# An antibody Fv against the helical face of RaiA

Our target is the ribosome-associated translation inhibitor RaiA from a Lentisphaerota bacterium: MPIDVTVRHAVVSSALQKYVRTAAAEMLEEFPSAIHIHVVLDVAEHGRKKSAEVIVRVKRHGTKEATATADNWRLAVDEAFDRLERQLRKLQEREEVRRR

Our starting binder is an antibody Fv, with a heavy and a light variable domain: VH: QVQLPESGPRLVKPSETLSLTCSVSGESINRQTYIWTWIRQHPGKGLEWIGNIYVGGLTYYSPSLKTRLTISIDTSKNQFYLRLNSATAADTAVYYCARITERYRPYSGLLYAMDVWGQGTTVTVSS VL: DIVMTQSPLSLPVTPGEPASISCRSSQSLLADIGTTFLDWYLQKPGQSPQLLIYLVSNRLSGVPDRFSGSGSGTYFTLKISRVEAEDVGVYYCMQSIEDSDTFGQGTKVEIK

Structure prediction before any mutation:
């Protein structure tokens, strides 16, 4: 399974799980060197904050990861994926220049 | 263009397994952003969702069918399958396969839509 | 299961006139991610269903602008501003907010 979602210390809606899996699926399609994504959804500050950690395994570059914490799940997920996407774009651009 | 022909026996005897194949042509089934789905339509009636499968094997089934239902996928053959055990006359219907496209819209939400449908295949469950 | 109820079930129309179809859900279709999971499908006579409008109000590419969708929560409407002969068929709303999808019963639109 190229996408794993782990939920810790919380119960999340079906819609949120679909949201997270779809974000991961699009990242895999946009970055062909990404071969596995693990998303960890957790809470902090006695449930007041939501945390999303996105961990991607990249061919020949090991693991890249990003974490975000926000007042709600969607914001935490969006920010974590945005941070990771920026990392993967920089890596992809360096690989293209190096090969050309 | 993407096409989703359904195939399988047109006549199934009661108590036997109803088995159908959806063959995906024009693109690879092995896409993480697609969900593959089965829907049926009883004679003179509306649409009834049967179940979904992701390319990784994760399935969601209609509660009314779930105890008899298996949906599976074979990426090497570019196909996904429906098996409905212990068929009865109530399973007589036109069966459709379809593709669901999901899109992540950060800060906006999630796209989810059945955007490509097969032509349908009629299955009759009768003695 | 979420019950989807359409009204009317049969809608005879005169070409050139407007048509309106309603869809009610037994629960809100607004998810905690801010998405409202309501789509509209058209099944023309003798054909497979086809997607018309997704997520309440978004027309699929190629769908004429005489079709519009609106609504929120538990009540949704599909409108055809000026019905044409090719618009006949059965219209279905569908919800996909949770792990099960459900269709409405369908509204048969036909020329009177």
């Amino acid at each position: 399974m190229p996408i794993d979602v782990t939920v810790r210390h919380a119960v999340v809606s079906s819609a949120l799980q679909k949201y997270v899996r779809t974000a991961a699926a699009e990242m895999l399609e946009e970055f062909p060197s990404a071969i596995h994504i693990h998303v960890v959804l957790d809470v902090a500050e006695h449930g007041r904050k939501k945390s999303a950690e996105v961990i991607v395994r990249v061919k020949r570059h090991g693991t890249k990861e990003a974490t975000a914490t926000a007042d709600n799940w969607r914001l935490a997920v969006d920010e974590a994926f945005d941070r990771l996407e920026r990392q993967l774009r920089k890596l992809q651009e360096r690989e293209e220049v190096r090969r050309r | 263009q993407v096409q989703l022909p359904e195939s399988g026996p047109r006549l199934v005897k009661p108590s036997e397994t109803l088995s159908l194949t959806c063959s995906v042509s024009g693109e690879s089934i092995n896409r993480q952003t697609y969900i593959w789905t089965w829907i049926r339509q009883h004679p003179g009636k509306g649409l009834e969702w049967i179940g979904n499968i992701y390319v990784g094997g994760l399935t969601y089934y209609s509660p009314s069918l779930k105890t008899r239902l298996t949906i599976s996928i074979d990426t090497s053959k570019n196909q996904f399958y429906l098996r409905l055990n212990s068929a009865t006359a109530a399973d007589t219907a036109v069966y459709y396969c379809a593709r669901i496209t999901e899109r992540y819209r950060p800060y906006s939400g999630l796209l989810y839509a059945m955007d490509v449908w097969g032509q349908g295949t009629t299955v009759t469950v009768s003695s | 299961d979420i019950v989807m109820t359409q009204s009317p079930l049969s809608l005879p129309v005169t070409p050139g006139e407007p048509a309106s179809i309603s869809c009610r859900s037994s629960q809100s279709l607004l998810a905690d991610i801010g998405t409202t999971f309501l789509d509209w499908y058209l099944q023309k006579p003798g054909q497979s269903p086809q997607l018309l409008i997704y997520l309440v109000s978004n027309r699929l590419s190629g769908v004429p602008d005489r079709f519009s969708g609106s609504g929120s929560g538990t009540y949704f409407t599909l409108k055809i501003s000026r019905v044409e002969a090719e618009d006949v068929g059965v219209y279905y709303c569908m919800q996909s907010i949770e792990d099960s999808d459900t269709f409405g019963q369908g509204t048969k639109v036909e020329i009177k």

The site lies mainly on two target helices. One runs from about S14 to E29, presenting A15, L16 and Y19 near its start, T22 in the middle, and the acidic E26 and E29 farther along. The other contributes R74, L75, D78 and E79. I will label antibody residues heavy or light, numbered sequentially along each chain, so an unlabelled residue belongs to the target.

Every structure and binding effect you will meet here is computed, and none is measured. Each design is built on the best design so far and compared with it.

## The loops around the helices

We begin with heavy S108D/light A31V, which is predicted to be very harmful to binding. Originally, heavy S108 in CDR3 just brushes R74, and light A31 in CDR1 just brushes A15. With both changed, the complex has no reliable modelled arrangement. The aspartate may be unwelcome near the acidic D78 and E79, or the valine may be too bulky, but we cannot separate the two.

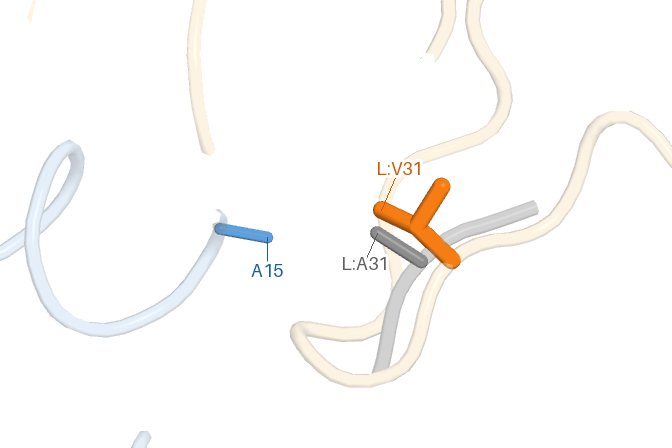
Light A31V beside target A15, with the old side chain in gray, the new one in orange and target residues in blue. Only one of the repeated predictions is pictured each time, with dashes for its possible hydrogen bonds; some don't hold up in repeat predictions, and the text doesn't count them.

Next, heavy R103S keeps predicted binding steady. In the starting model this CDR3 arginine only grazes T22 and E26. The serine forms a hydrogen bond to E26, while heavy T33 loses its packing and a hydrogen bond with E29. Gain and loss may cancel, and we keep the arginine.

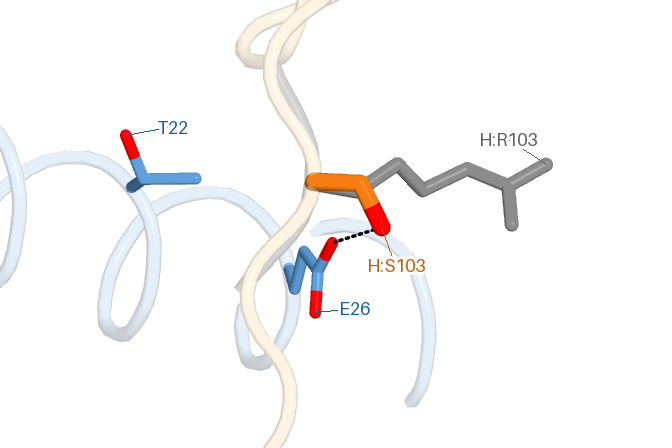
Heavy R103S with target T22 and E26.

The binder with heavy L58I is expected to match the best design so far. The leucine, in CDR2, rests against R21, whereas isoleucine branches closer to the backbone and finds no lasting contact. That packing seems to contribute little, and the substitution is not kept.

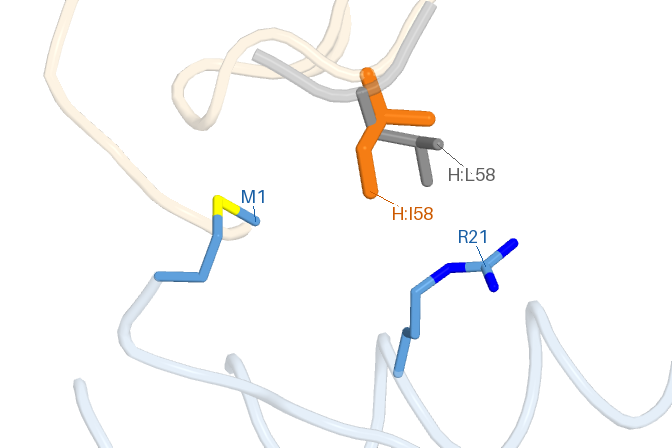
Heavy L58I with target M1 and R21.

For the heavy Y112W variant, the interface is predicted to bind better. You would not guess it from the contacts: this CDR3 tyrosine only skims K18, and the tryptophan has no consistent target contact in this model. Perhaps the larger ring supports the loop's shape. We carry heavy Y112W forward.

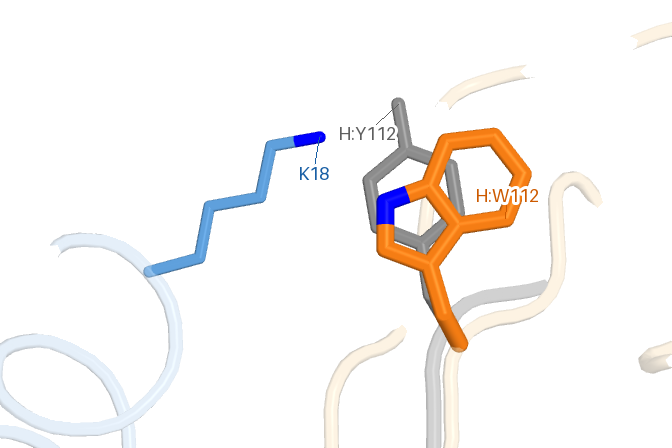
Heavy Y112W with target K18.

After heavy G56F, the modelled binder holds the target about as tightly as the best design so far. The CDR2 glycine hardly reaches M1, while phenylalanine lies against both M1 and P2. Why no gain? A chain terminus is often mobile, so covering it may be worth little. The glycine stays.

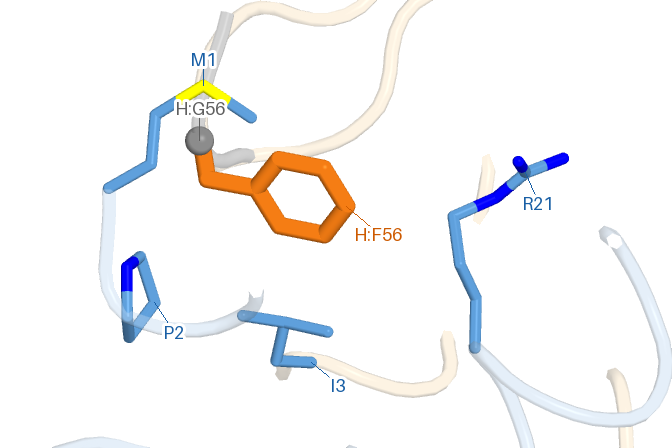
Heavy G56F with target M1, P2, I3 and R21.

With heavy L58K/Y107S in place, the binder appears in the prediction to match the best design so far. The lysine gives up the leucine's packing on R21. Heavy Y107, in CDR3, lies against L75 and D78, with hydrogen bonds to E79 and, through backbone, to D78, whereas the serine merely brushes R74. Meanwhile heavy P106 gains a backbone hydrogen bond with R74, which may compensate. Neither substitution is kept.

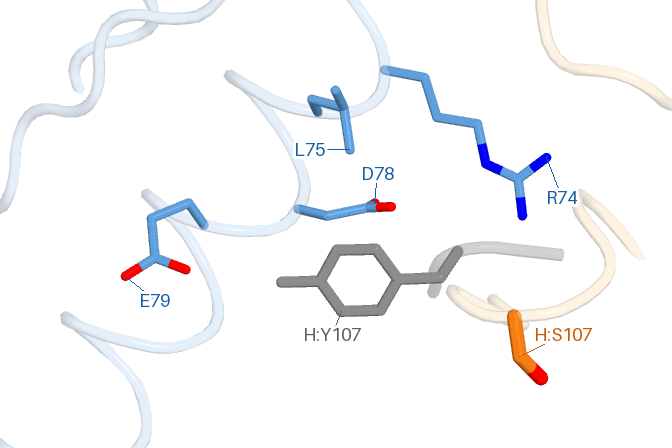
Heavy Y107S with target R74, L75, D78 and E79.

## Light CDR1 and the region around A15

Turning to the light chain, light I33D is predicted to do great harm to binding. The isoleucine nestles against A15, L16 and Y19 and has a backbone hydrogen bond with R74. With aspartate, the model finds no convincing placement for the binder. The likely reason is that we have removed a hydrophobic side chain from a hydrophobic patch, and a charge there is costly to bury.

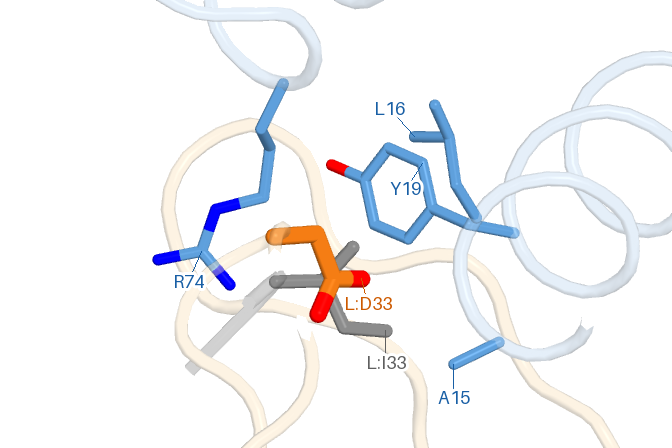
Light I33D with target A15, L16, Y19 and R74.

Nearby, light F37G lowers predicted binding. The phenylalanine has only a glancing contact with A15, and glycine has nothing steady. Heavy Q32 picks up packing on L28 and heavy W112 on K18, but light I33 loses A15, and heavy Y107 loses its hydrogen bond to E79. I would infer that the ring helps hold light CDR1 in position.

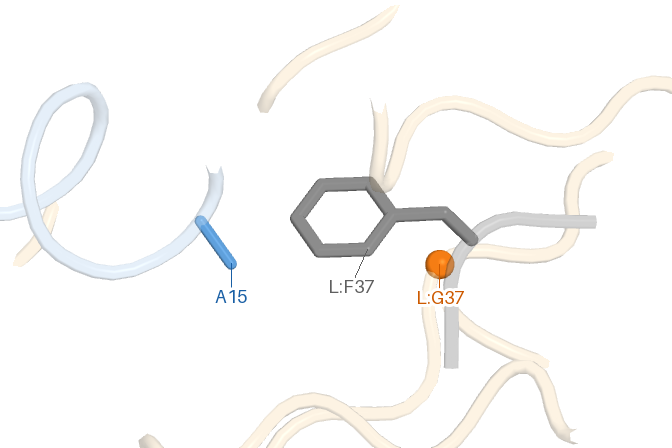
Light F37G with target A15.

The binder with light D32R is expected to fall far short of the best design so far. The aspartate hydrogen-bonds to S13, just before the helix begins, and with arginine the binding mode becomes uncertain. The start of a helix generally welcomes negative charge, so a long, positive side chain may suit it poorly. We retain all the original residues of this loop.

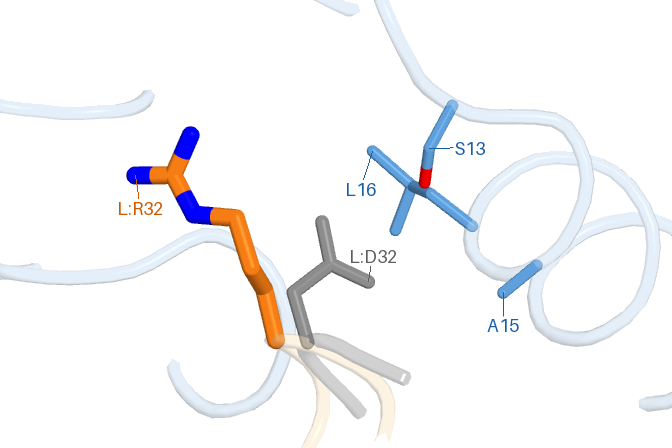
Light D32R with target S13, A15 and L16.

## The acidic patches and Y19

Back in heavy CDR3, the heavy R103L variant is predicted to bind far worse. Notice that the context has changed: in the design carrying heavy W112, the arginine makes a salt bridge with E26. Leucine only grazes T22 and E26, and the hydrogen bonds from heavy T33 to E29 and heavy Y107 to E79 disappear. A hydrophobic side chain seems a poor neighbour for this carboxylate.

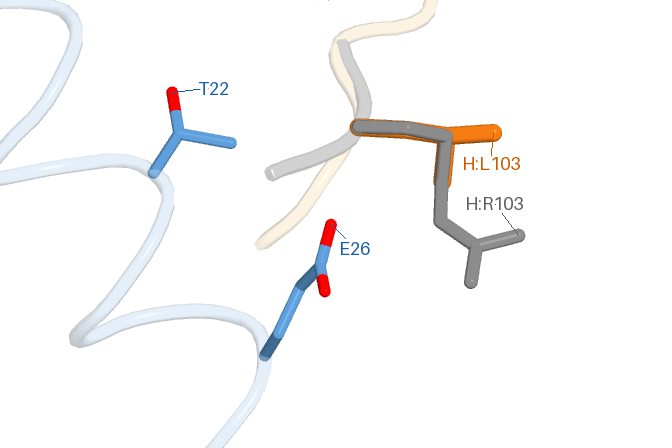
Heavy R103L with target T22 and E26.

After heavy R103G, the binder is predicted to hold on more loosely than the best design so far. Again the E26 salt bridge gives way to faint contact with T22 and E26. Heavy R105 finds salt bridges with D82 and E85, and heavy Q32 reaches L28, but heavy T33 loses its hydrogen bond to E29, and heavy Y107 loses L75 and its backbone bond to D78.

Recall that serine, tried on the starting design, bonds to E26 and is tolerated. Together these variants suggest that the position needs a polar partner for the acidic patch, though not necessarily a charge. The arginine stays.

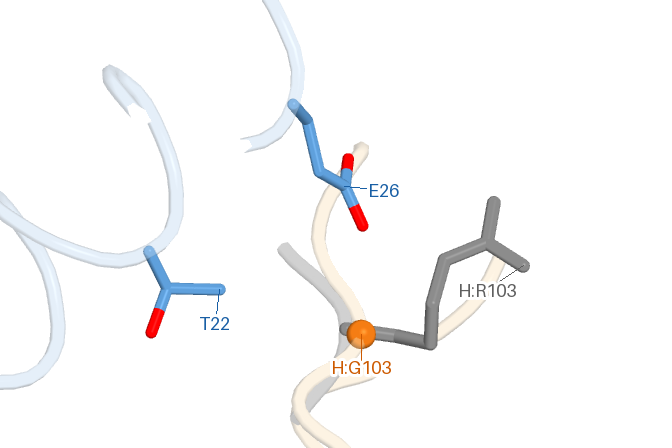
Heavy R103G with target T22 and E26.

With light I33S in place, the modelled binder appears to do far worse than the best design so far. As with aspartate, no dependable complex emerges to replace the one where isoleucine covers A15, L16 and Y19. Serine is neutral, so charge alone cannot explain both results. The shared loss is hydrophobic bulk, and we keep the isoleucine.

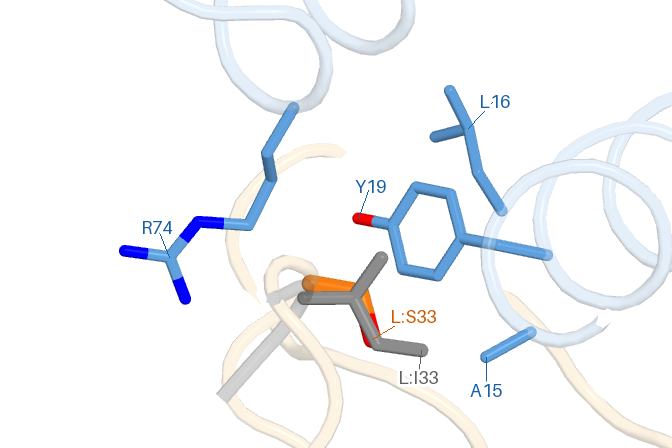
Light I33S with target A15, L16, Y19 and R74.

For predicted binding, heavy Y107R is inconsequential. You might expect arginine to pair with D78 or E79, but it trades the tyrosine's contacts with L75, D78 and E79 for a backbone hydrogen bond with R74. Packing appears elsewhere, from heavy R31 on E29, heavy Q32 on L28 and heavy W112 on K18. The interface seems able to adjust around this position, and the tyrosine remains.

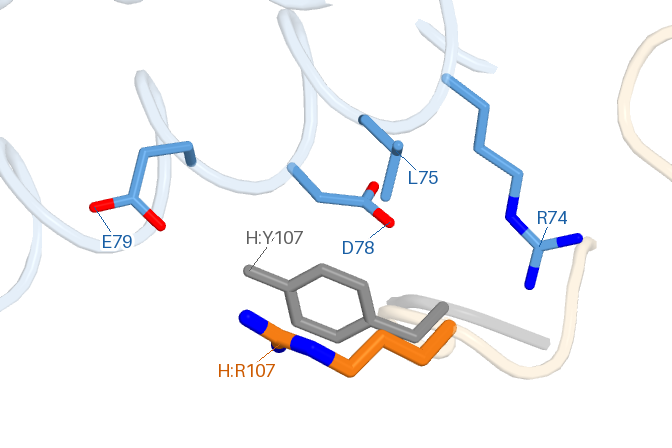
Heavy Y107R with target R74, L75, D78 and E79.

## The stretch from T22 to E29

Now take heavy E102N/Y104H, a CDR3 pair that raises predicted binding. The asparagine keeps the glutamate's packing and hydrogen bond with T22. The histidine keeps the tyrosine's packing on Y19, A23 and E26 and its backbone bond to E26, but leaves T22 and exchanges a hydrogen bond to D78 for one to E26.

Around them, heavy R103 gains a salt bridge with E29, heavy W112 settles on K18, and light D99 adds a backbone bond to S14. Heavy Q32 loses its backbone bond to E29, and heavy Y107 loses L75 and its backbone bond to D78. Removing a negative charge near an acidic surface could help, as could the histidine's new bond, but neither substitution is tested alone. Both go forward.

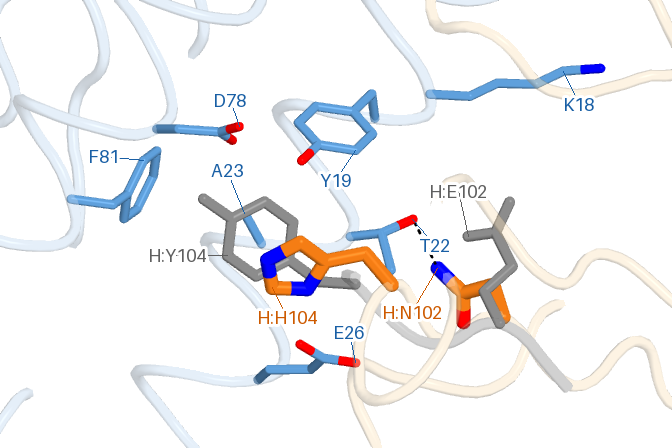
Heavy E102N/Y104H with target residues including Y19, T22, A23, E26 and D78.

The binder with heavy N102S is predicted to outbind the best design so far. Serine, like asparagine, sits against T22 and hydrogen-bonds to it. The differences lie elsewhere: heavy H104 now touches T22, while heavy Y107 regains L75 and adds a backbone bond with R74. A smaller side chain may let the loop seat more closely. We keep the serine.

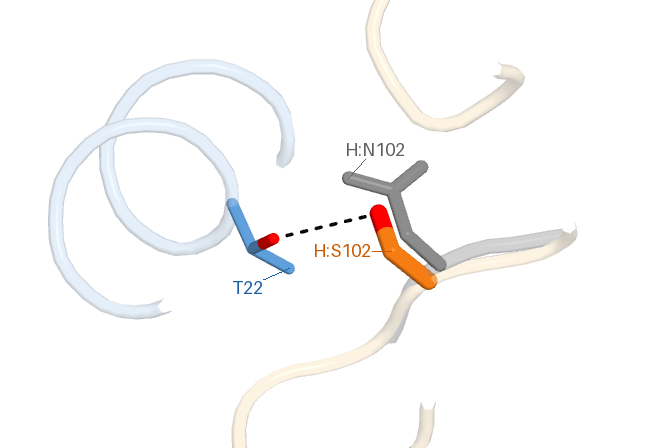
Heavy N102S with target T22.

For the heavy T33A variant, the computed interface binds no differently. This CDR1 threonine lies against A25, E26 and E29 and hydrogen-bonds to E29, while alanine only skims A25 and E29. Heavy H104 also loses a hydrogen bond to E26, and heavy Y107 gains a backbone bond with Y19. The threonine's contacts seem dispensable in this setting, but with no gain we leave it in place.

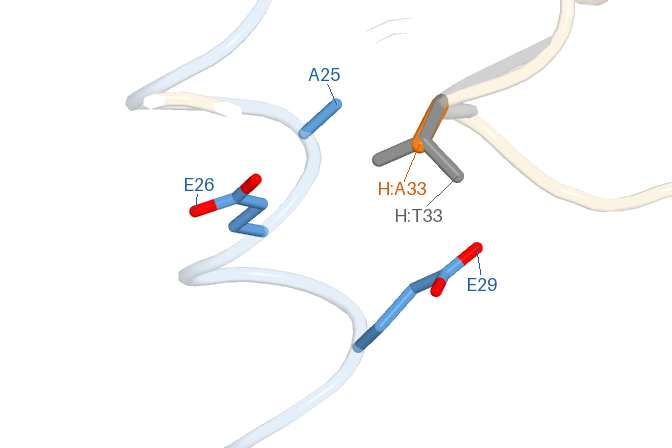
Heavy T33A with target A25, E26 and E29.

## What this target wants

The best design overall carries heavy E102S/Y104H/Y112W, all in CDR3. It is predicted to bind far better than the starting antibody, with a confidently modelled interface.

Here is its sequence: VH: QVQLPESGPRLVKPSETLSLTCSVSGESINRQTYIWTWIRQHPGKGLEWIGNIYVGGLTYYSPSLKTRLTISIDTSKNQFYLRLNSATAADTAVYYCARITSRHRPYSGLLWAMDVWGQGTTVTVSS VL: DIVMTQSPLSLPVTPGEPASISCRSSQSLLADIGTTFLDWYLQKPGQSPQLLIYLVSNRLSGVPDRFSGSGSGTYFTLKISRVEAEDVGVYYCMQSIEDSDTFGQGTKVEIK

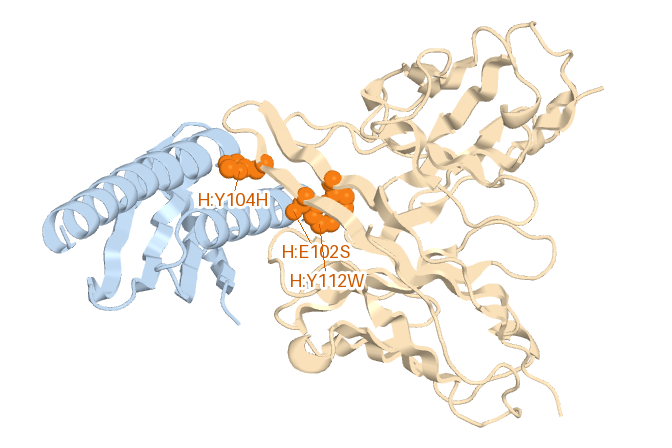
The whole final complex, with the target in pale blue, the binder in pale orange and side chains that differ from the start as orange spheres.

At the start of the helix, the predictions favor an intact light CDR1: a hydrophobic light I33 over A15, L16 and Y19, a short, acidic light D32 beside S13, and the ring of light F37 close by. Light CDR3 adds hydrogen bonds with S14 and K18, although these go untested.

Along the middle of the helix, they favor a small, neutral hydrogen-bonding residue at heavy 102 against T22, and a polar one at heavy 103 facing E26 and E29. Heavy H104 belongs to this arrangement, with its individual contribution unresolved. Tryptophan is preferred to tyrosine at heavy 112, near K18, where heavy L110 also packs. Heavy 33, 56, 58 and 107 tolerate the substitutions tried without a predicted gain.

The predictions argue against small polar or acidic residues at light 33, arginine at light 32, glycine at light 37, leucine or glycine at heavy 103, and the pair heavy S108D/light A31V. Overall, they favor a binder that covers the hydrophobic patch near A15, fits closely around T22 and meets the glutamates with polar partners.